A phenylalanine lies among aliphatic and charged neighbours on a helical face of the target, the ATP-cone domain of the transcriptional repressor NrdR from Prochlorococcus marinus. The binder was a nanobody, numbered here sequentially along its chain. All structures and binding effects were computed and would need experiments to confirm them.

Target sequence: ISVLKKDGSRELFNKDKLVTGISRACEKTTFSREAIIDFVDSIESQIIQDSNKDIKSSQIGELILKGLRKENEVAYIRYASVYRKFNGVKD

Starting nanobody: QVQLVESGGGLVQAGGSLRLSCAASGFFFVVATMYWYRQAPGKEREWVAAIRALSGSTEYADSVKGRFTISRDNAKNTVYLQMNSLKPEDTAVYYCYVDDDDDYWGQGTQVTVSA

In silico complex, binder last:
Amino acid sequence: ISVLKKDGSRELFNKDKLVTGISRACEKTTFSREAIIDFVDSIESQIIQDSNKDIKSSQIGELILKGLRKENEVAYIRYASVYRKFNGVKD
Amino acid sequence: QVQLVESGGGLVQAGGSLRLSCAASGFFFVVATMYWYRQAPGKEREWVAAIRALSGSTEYADSVKGRFTISRDNAKNTVYLQMNSLKPEDTAVYYCYVDDDDDYWGQGTQVTVSA
Repeated sequence: ISVLKKDGSRELFNKDKLVTGISRACEKTTFSREAIIDFVDSIESQIIQDSNKDIKSSQIGELILKGLRKENEVAYIRYASVYRKFNGVKD
Repeated sequence: QVQLVESGGGLVQAGGSLRLSCAASGFFFVVATMYWYRQAPGKEREWVAAIRALSGSTEYADSVKGRFTISRDNAKNTVYLQMNSLKPEDTAVYYCYVDDDDDYWGQGTQVTVSA
């Protein structure tokens, strides 16, 4: 899977990077690392199943935020802050 | 386009069991919390059960706790409701629901529990 970044550059889909970012957002919550890994694996599988060989980094961030939104408001806010910093998304 | 299609409803004797399915498409199912609601004749639609995407945690209305089990199969984009020890008061149209930037409802499947 190729990820198109906002600056036009590309990188490979990196599960470890996503798990790390989500884990930081979920600190002091009840979410296990195993649940976070399963969540990222499920996102990857859905992207492949939908034949999305090229995906924007913004789409990945929005999917993660959607998943966190109903789970834990603090984790959602923390991830949104990190997501915007790394992807250059401004309000 | 978001689609939710329920199936598995029918007529069953009190004390019996039934398993409902909801096939989902048109959104990223794997990041969505999925819900079951029901509506009995002459009553307002009421929440029955929910299953979260990340944690996998489940929640149930008090009236169905211990009898109903919600589950999901992300590979099939499908959510299930296993209904055991059915009572006549469980008679209703059962709806699958998701909040994906808007409210989306399935067409519903009829469950009828005879005494």

Each step mutated the parent, the best design up to that point.

## Step 1: F29I/V31P/D101F

These mutations altered CDR1 and CDR3 of the starting nanobody, whose position on the target was uncertain. Predicted binding dropped. The variant could not be placed reliably either, so contacts offered no explanation.

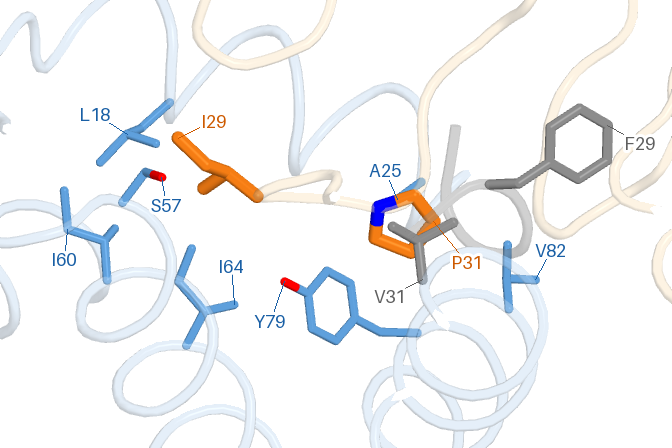
V31P and F29I near target Leu18, Ile60 and Tyr79, with the old binder laid onto the new pose (old side chains gray, new orange, target blue). The close-ups each come from a single predicted structure, whose polar contacts are dashed; the discussion ignores those that don't recur across predictions.

## Step 2: F28L/D101H

The same loops were changed, again with no known contacts to lose. For this variant, computed affinity declined. Its placement remained unresolved, and the starting design stayed the parent.

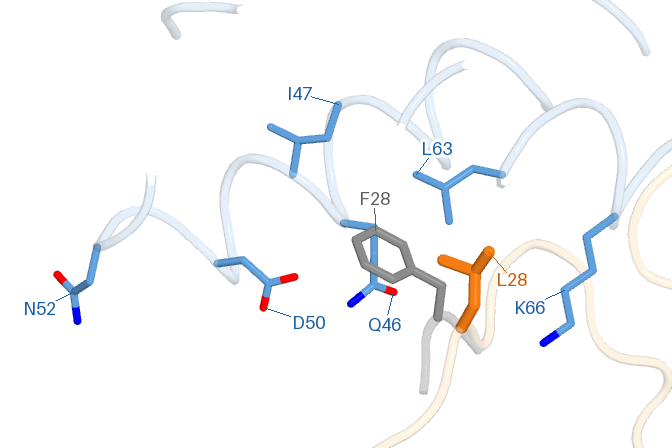
F28L near target Gln46, Ile47 and Leu63.

## Step 3: A32L/S57A

Neither Ala32 in CDR1 nor Ser57 in CDR2 had an established partner. The pair seemed to enhance predicted affinity greatly and was carried forward. In the now well-defined complex, Leu32 rested against target Lys66, while Ala57 made no lasting contact. Leucine may have suited the lysine's hydrocarbon stem, although the mutations were not tested separately.

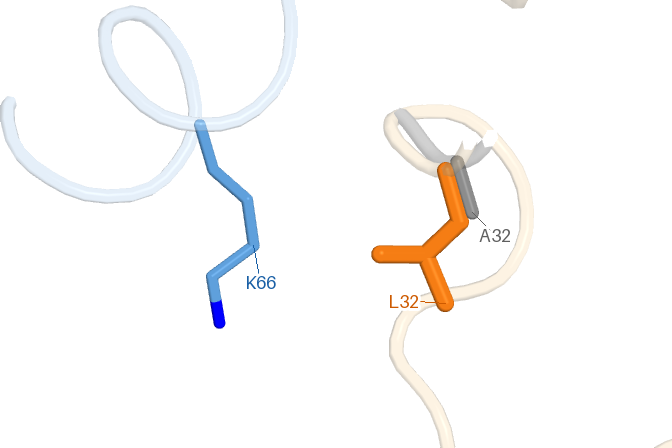
A32L beside target Lys66.

## Step 4: R52K

Arg52 in CDR2 hydrogen-bonded to the backbone of target Lys70 and lay against target Glu71. R52K was a predicted improvement and joined the parent. Lysine kept both interactions, while binder Leu54 gained contact with target Ala35, and binder Asp99 with target Lys70. The slimmer cation perhaps let the loops settle closer.

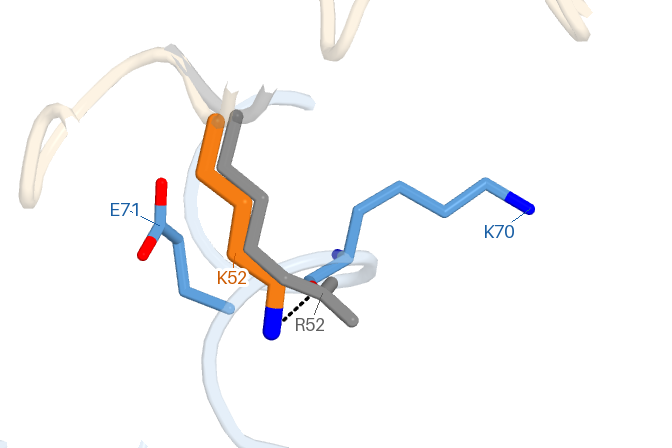
R52K beside target Lys70 and Glu71.

## Step 5: L32I

Leu32 leaned on target Lys66. With isoleucine in its place, modelled binding was severely compromised. Ile32 found no steady partner, and binder Leu54 lost target Ala35. Since the residues are isomers, shape probably mattered: branching next to the backbone may have hindered the approach to the lysine.

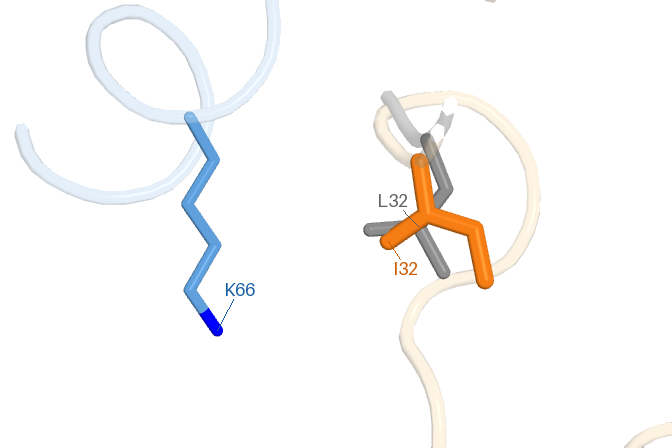
L32I near target Lys66.

## Step 6: F28Y/D100G

Phe28 covered target Ile43, Gln46, Ile47 and Leu63, and Asp100 formed a salt bridge with target Lys66. The prediction was for much weaker binding than the parent's. Tyr28 retained only Gln46 and Leu63, Gly100 merely grazed target Arg69, and binder Thr33 and Leu54 each lost a contact. Either the added hydroxyl or the missing charge could have been responsible.

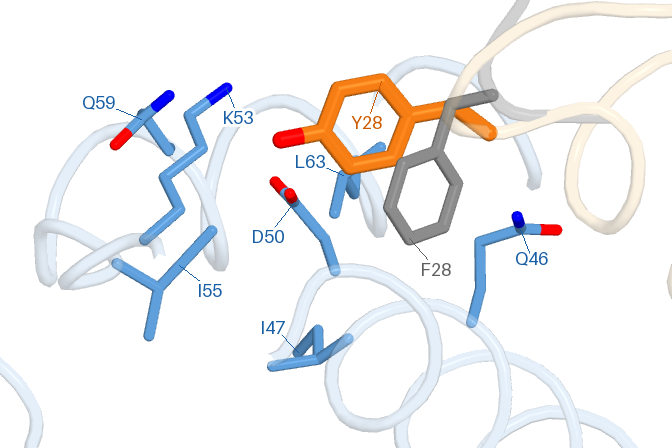
F28Y among target Gln46, Ile47 and Leu63.

## Step 7: F28S/D100E

Serine replaced the ring that lay on the target's Ile43, Ile47 and Leu63, and glutamate lengthened the acid paired with its Lys66. Predicted binding fell steeply, and no reliable complex emerged. Because the charge was preserved, loss of the ring was the likelier cause, though this was not isolated.

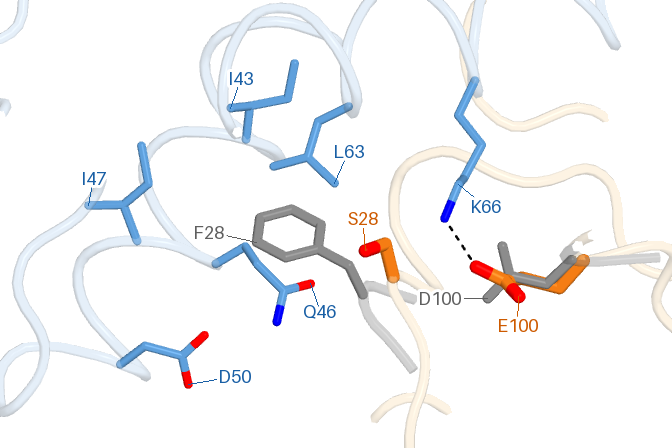
F28S and D100E near target Ile43, Ile47, Leu63 and Lys66.

## Step 8: L54I/G56K/D102G

Leu54 in CDR2 touched target Phe31, Ala35, Phe39 and Glu71, whereas Gly56 and Asp102 had no regular partners. Computed affinity improved, and this variant became the parent.

Ile54 kept those contacts and its backbone hydrogen bond to Glu71, and also reached target Gly67 and Leu68. Lys56 and Gly102 remained unengaged. Binder Val30 and Asn77 gained hydrogen bonds to target Gln46, while binder Ser55 left target Phe31. A closer hydrophobic fit at position 54 was plausible, but the three mutations shared the credit.

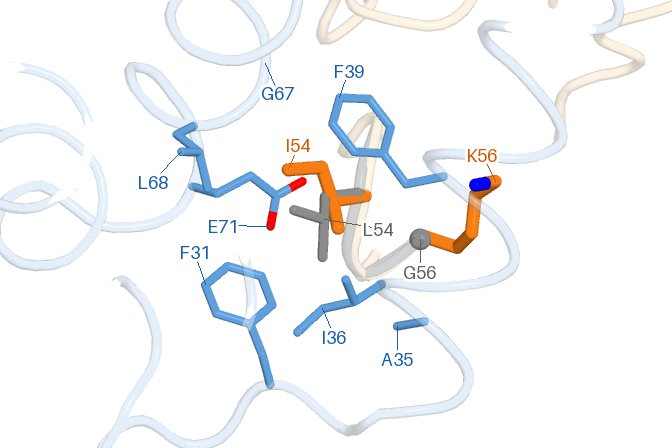
L54I and G56K with target Phe31, Ala35, Phe39, Leu68 and Glu71.

## Step 9: V31N

Val31 in CDR1 nestled among target Phe39, Ile43, Leu63 and Lys66. V31N appeared to diminish predicted affinity sharply. Asn31 held only Leu63, hydrogen-bonding to its backbone, and binder Phe28 lost target Ile43 and Ile47. New polar contacts elsewhere, including a salt bridge from binder Lys56 to target Asp38, apparently could not offset putting an amide into a nonpolar patch.

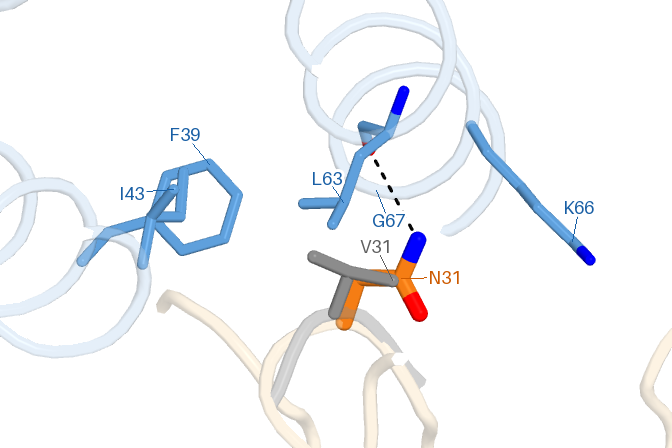
V31N among target Phe39, Ile43, Leu63 and Lys66.

## Step 10: F28I/F29S/T33V

In the parent's CDR1, Phe28 covered the target's aliphatic patch, Phe29 made a backbone hydrogen bond to target Gln46, and Thr33 touched target Lys70. The combination was a major predicted setback. The nanobody could no longer be positioned with confidence, leaving the individual effects unclear.

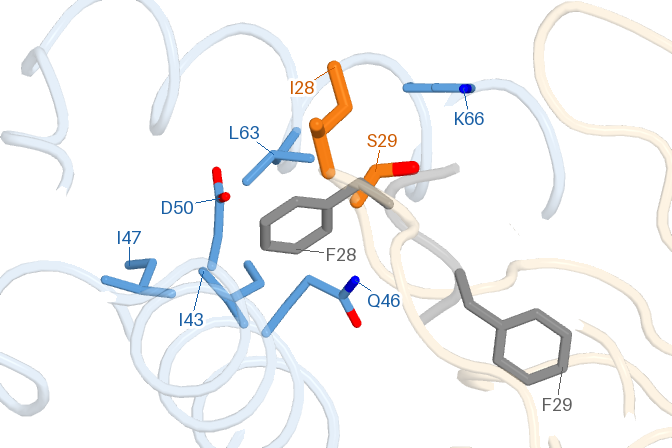
F28I and F29S near target Ile43, Gln46, Ile47 and Leu63.

## Step 11: F29L/Y35F

Phe29 engaged target Gln46 through its backbone, and binder Tyr35 only brushed target Lys70. If both were replaced, binding would be expected to suffer badly. Neither new residue held a contact, binder Phe28 lost target Ile47, and binder Val30 lost target Ile43 and its hydrogen bond to Gln46. The original side chains may have supported the shape of CDR1.

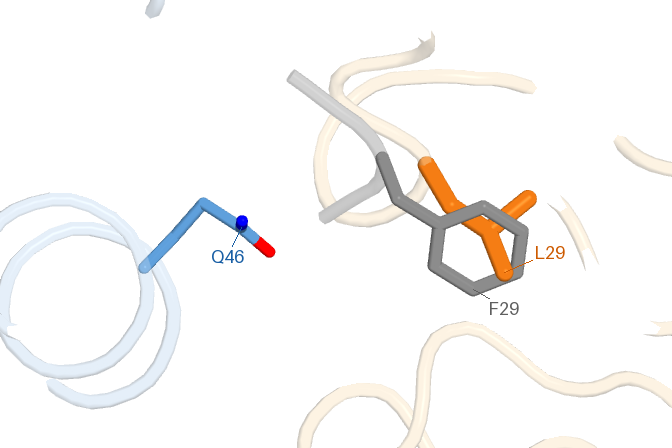
F29L near target Gln46.

## Step 12: V30W/V31Y/A53H

Val30 met target Ser42, Ile43 and Gln46, Val31 sat against target Phe39 and Leu63, and the Ala53 backbone bonded to target Glu71. Modelled binding was greatly weakened relative to the parent. No dependable arrangement was found, possibly because bulky rings crowded spaces that had held small side chains.

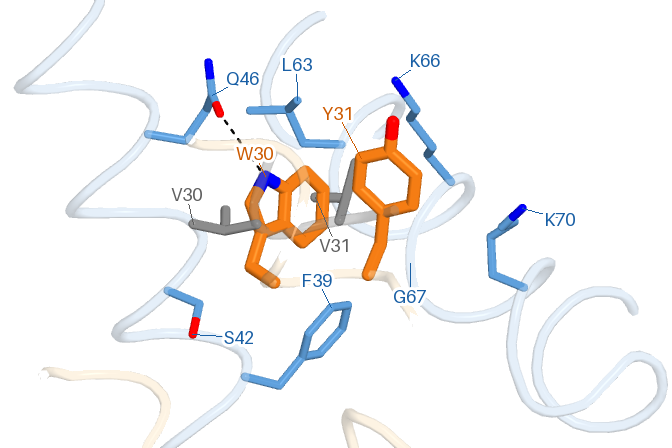
V30W and V31Y near target Phe39, Ser42, Gln46 and Leu63.

## Step 13: F28L/I54Y

Phe28 and Ile54 occupied the target's hydrophobic surfaces around Ile47 and Phe39, respectively. Given these mutations, predicted binding plunged, and the placement became uncertain. Leucine may have been too small, tyrosine too large, or both.

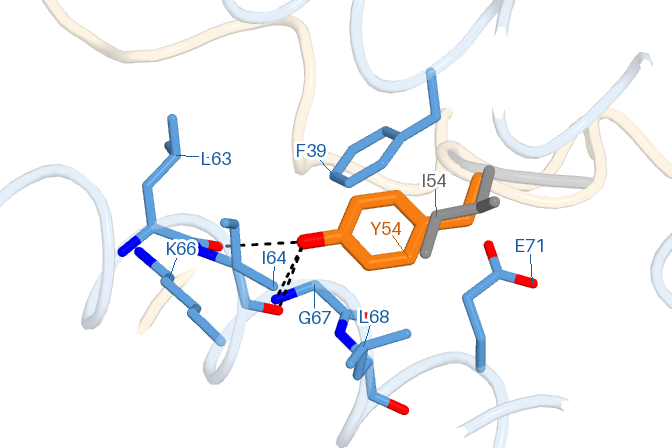
I54Y near target Phe39, Gly67, Leu68 and Glu71.

## Step 14: F28Q/S55N

Phe28 lay across target Ile43, Ile47 and Leu63, while Ser55 hydrogen-bonded to target Glu71 through backbone and side chain. The variant's computed affinity declined markedly. Gln28 kept Leu63 and bonded to target Lys66, but Asn55 only skimmed the surface, and binder Val30 and Val31 lost target Ile43. The amides seemingly replaced neither the ring's packing nor the serine's hydrogen bonds.

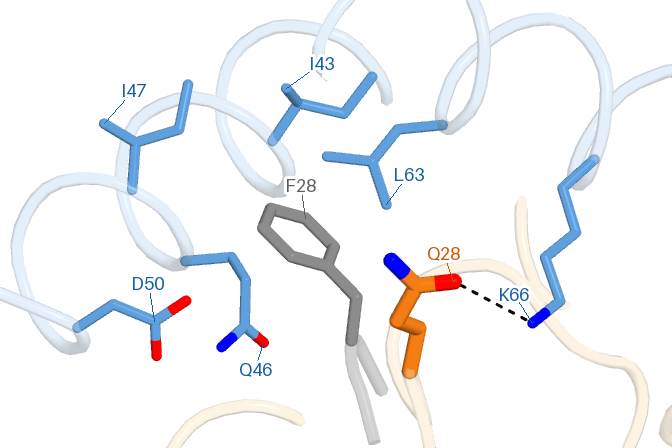
F28Q near target Ile43, Ile47, Leu63 and Lys66.

## Step 15: F28L

Here Phe28, the partner of target Ile43, Gln46, Ile47 and Leu63, was mutated alone. The change seemed to cut predicted affinity substantially. Leu28 touched only target Lys66. Binder Val30 lost target Gln46 and binder Val31 lost target Ile43, although new contacts formed with target Ser42 and Gly67. Hydrophobicity alone was apparently insufficient, and the broad, flat ring probably held the loop in place.

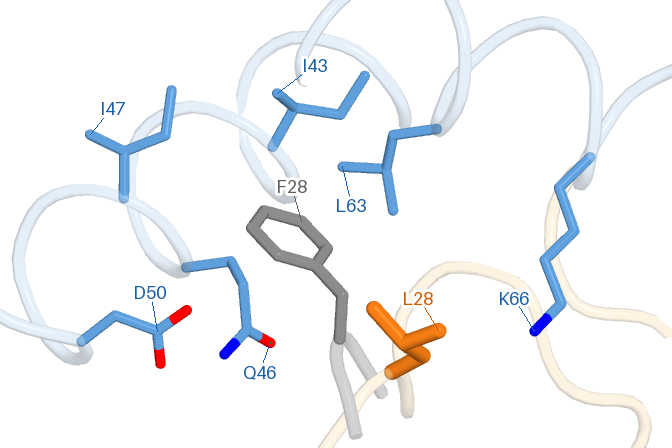
F28L near target Ile43, Gln46, Ile47, Leu63 and Lys66.

## Step 16: A53I

Ala53 contributed a backbone hydrogen bond to target Glu71. A53I was likely a setback for modelled binding. Ile53 kept the bond and reached target Phe39, and binder Ser55 regained target Phe31. However, binder Lys52 lost its hydrogen bond to target Lys70, and binder Ile54 lost target Gly67. The extra bulk probably displaced its neighbours.

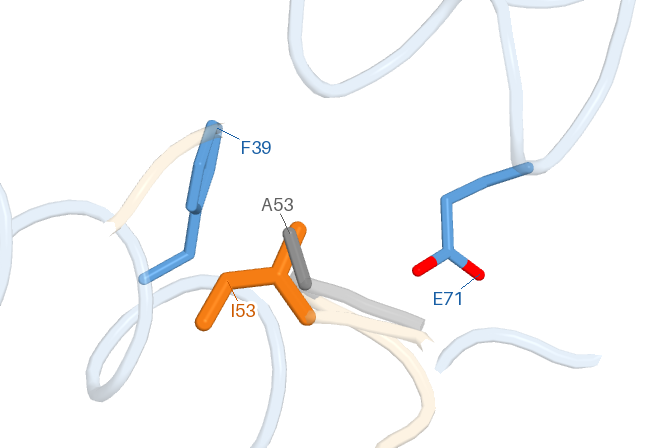
A53I beside target Phe39 and Glu71.

## Step 17: D99E

Asp99 in CDR3 lay against target Lys70 and formed a salt bridge with it. With glutamate there, predicted binding was essentially untouched, and the parent was retained. Glu99 paired with both Arg69 and Lys70 of the target but gave up the close packing, perhaps an even trade.

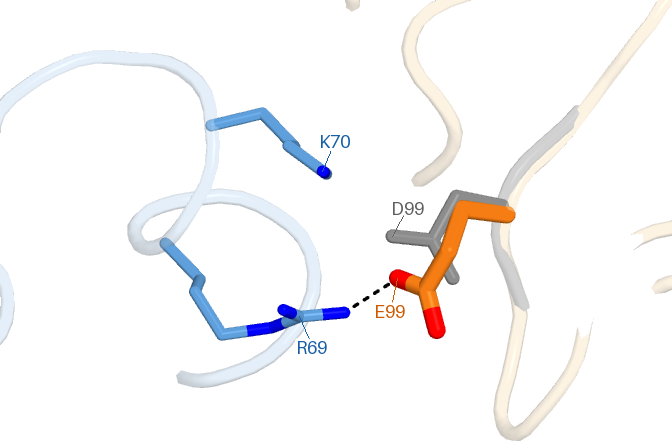
D99E beside target Arg69 and Lys70.

## Step 18: K52A/A53V/S55R

Lys52 hydrogen-bonded to the backbone of target Lys70, and Ala53 and Ser55 to target Glu71. Binding was computed to be far weaker than the parent's. Val53 kept its bond and touched target Phe39 and Gly67, but Ala52 and Arg55 made only glancing contacts, and binder Ile54 lost Gly67. Lost hydrogen bonds and crowding at position 53 may both have contributed.

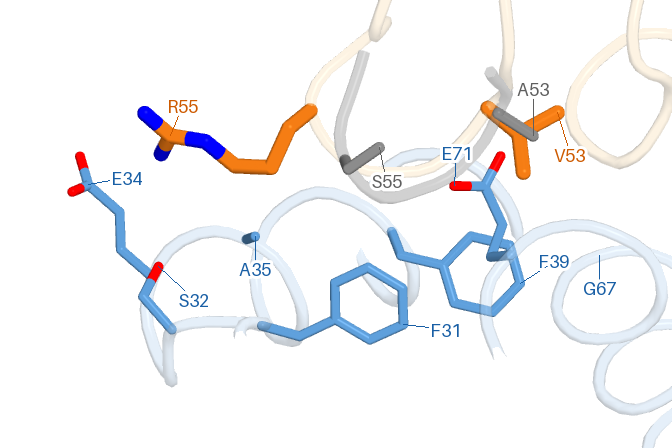
S55R and A53V near target Phe31, Ala35, Phe39 and Glu71.

## What the target favors

The best design came from step 8 and carried A32L/R52K/L54I/G56K/S57A/D102G. Its modelled interface was confident, and its predicted binding far exceeded that of the start.

Final nanobody: QVQLVESGGGLVQAGGSLRLSCAASGFFFVVLTMYWYRQAPGKEREWVAAIKAISKATEYADSVKGRFTISRDNAKNTVYLQMNSLKPEDTAVYYCYVDDDGDYWGQGTQVTVSA

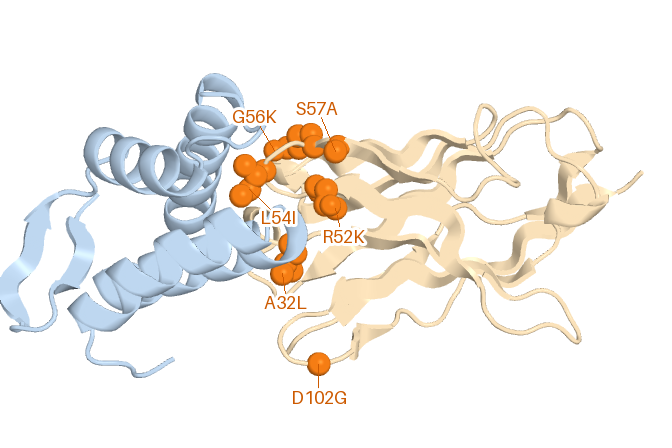
The final complex, with the target pale blue, the binder pale orange and side chains that differ from the start as orange spheres.

The predictions favored a hydrophobic CDR1: phenylalanine at 28 over target Ile43, Ile47 and Leu63, valine at 31 against target Phe39, and leucine at 32 along target Lys66. Binder Phe29 and Val30 added backbone hydrogen bonds to target Gln46.

In CDR2 they favored lysine at 52, a small residue at 53, an aliphatic side chain at 54 between target Phe31, Phe39 and Leu68, and serine at 55 for target Glu71. CDR3 aspartates 99 to 101 complemented target Lys66 and Lys70, with glutamate tolerated at 99.

The clearest changes to avoid were leucine at 28, asparagine at 31 and isoleucine at 32 or 53. Each lowered predicted binding on its own and cost other binder residues their contacts.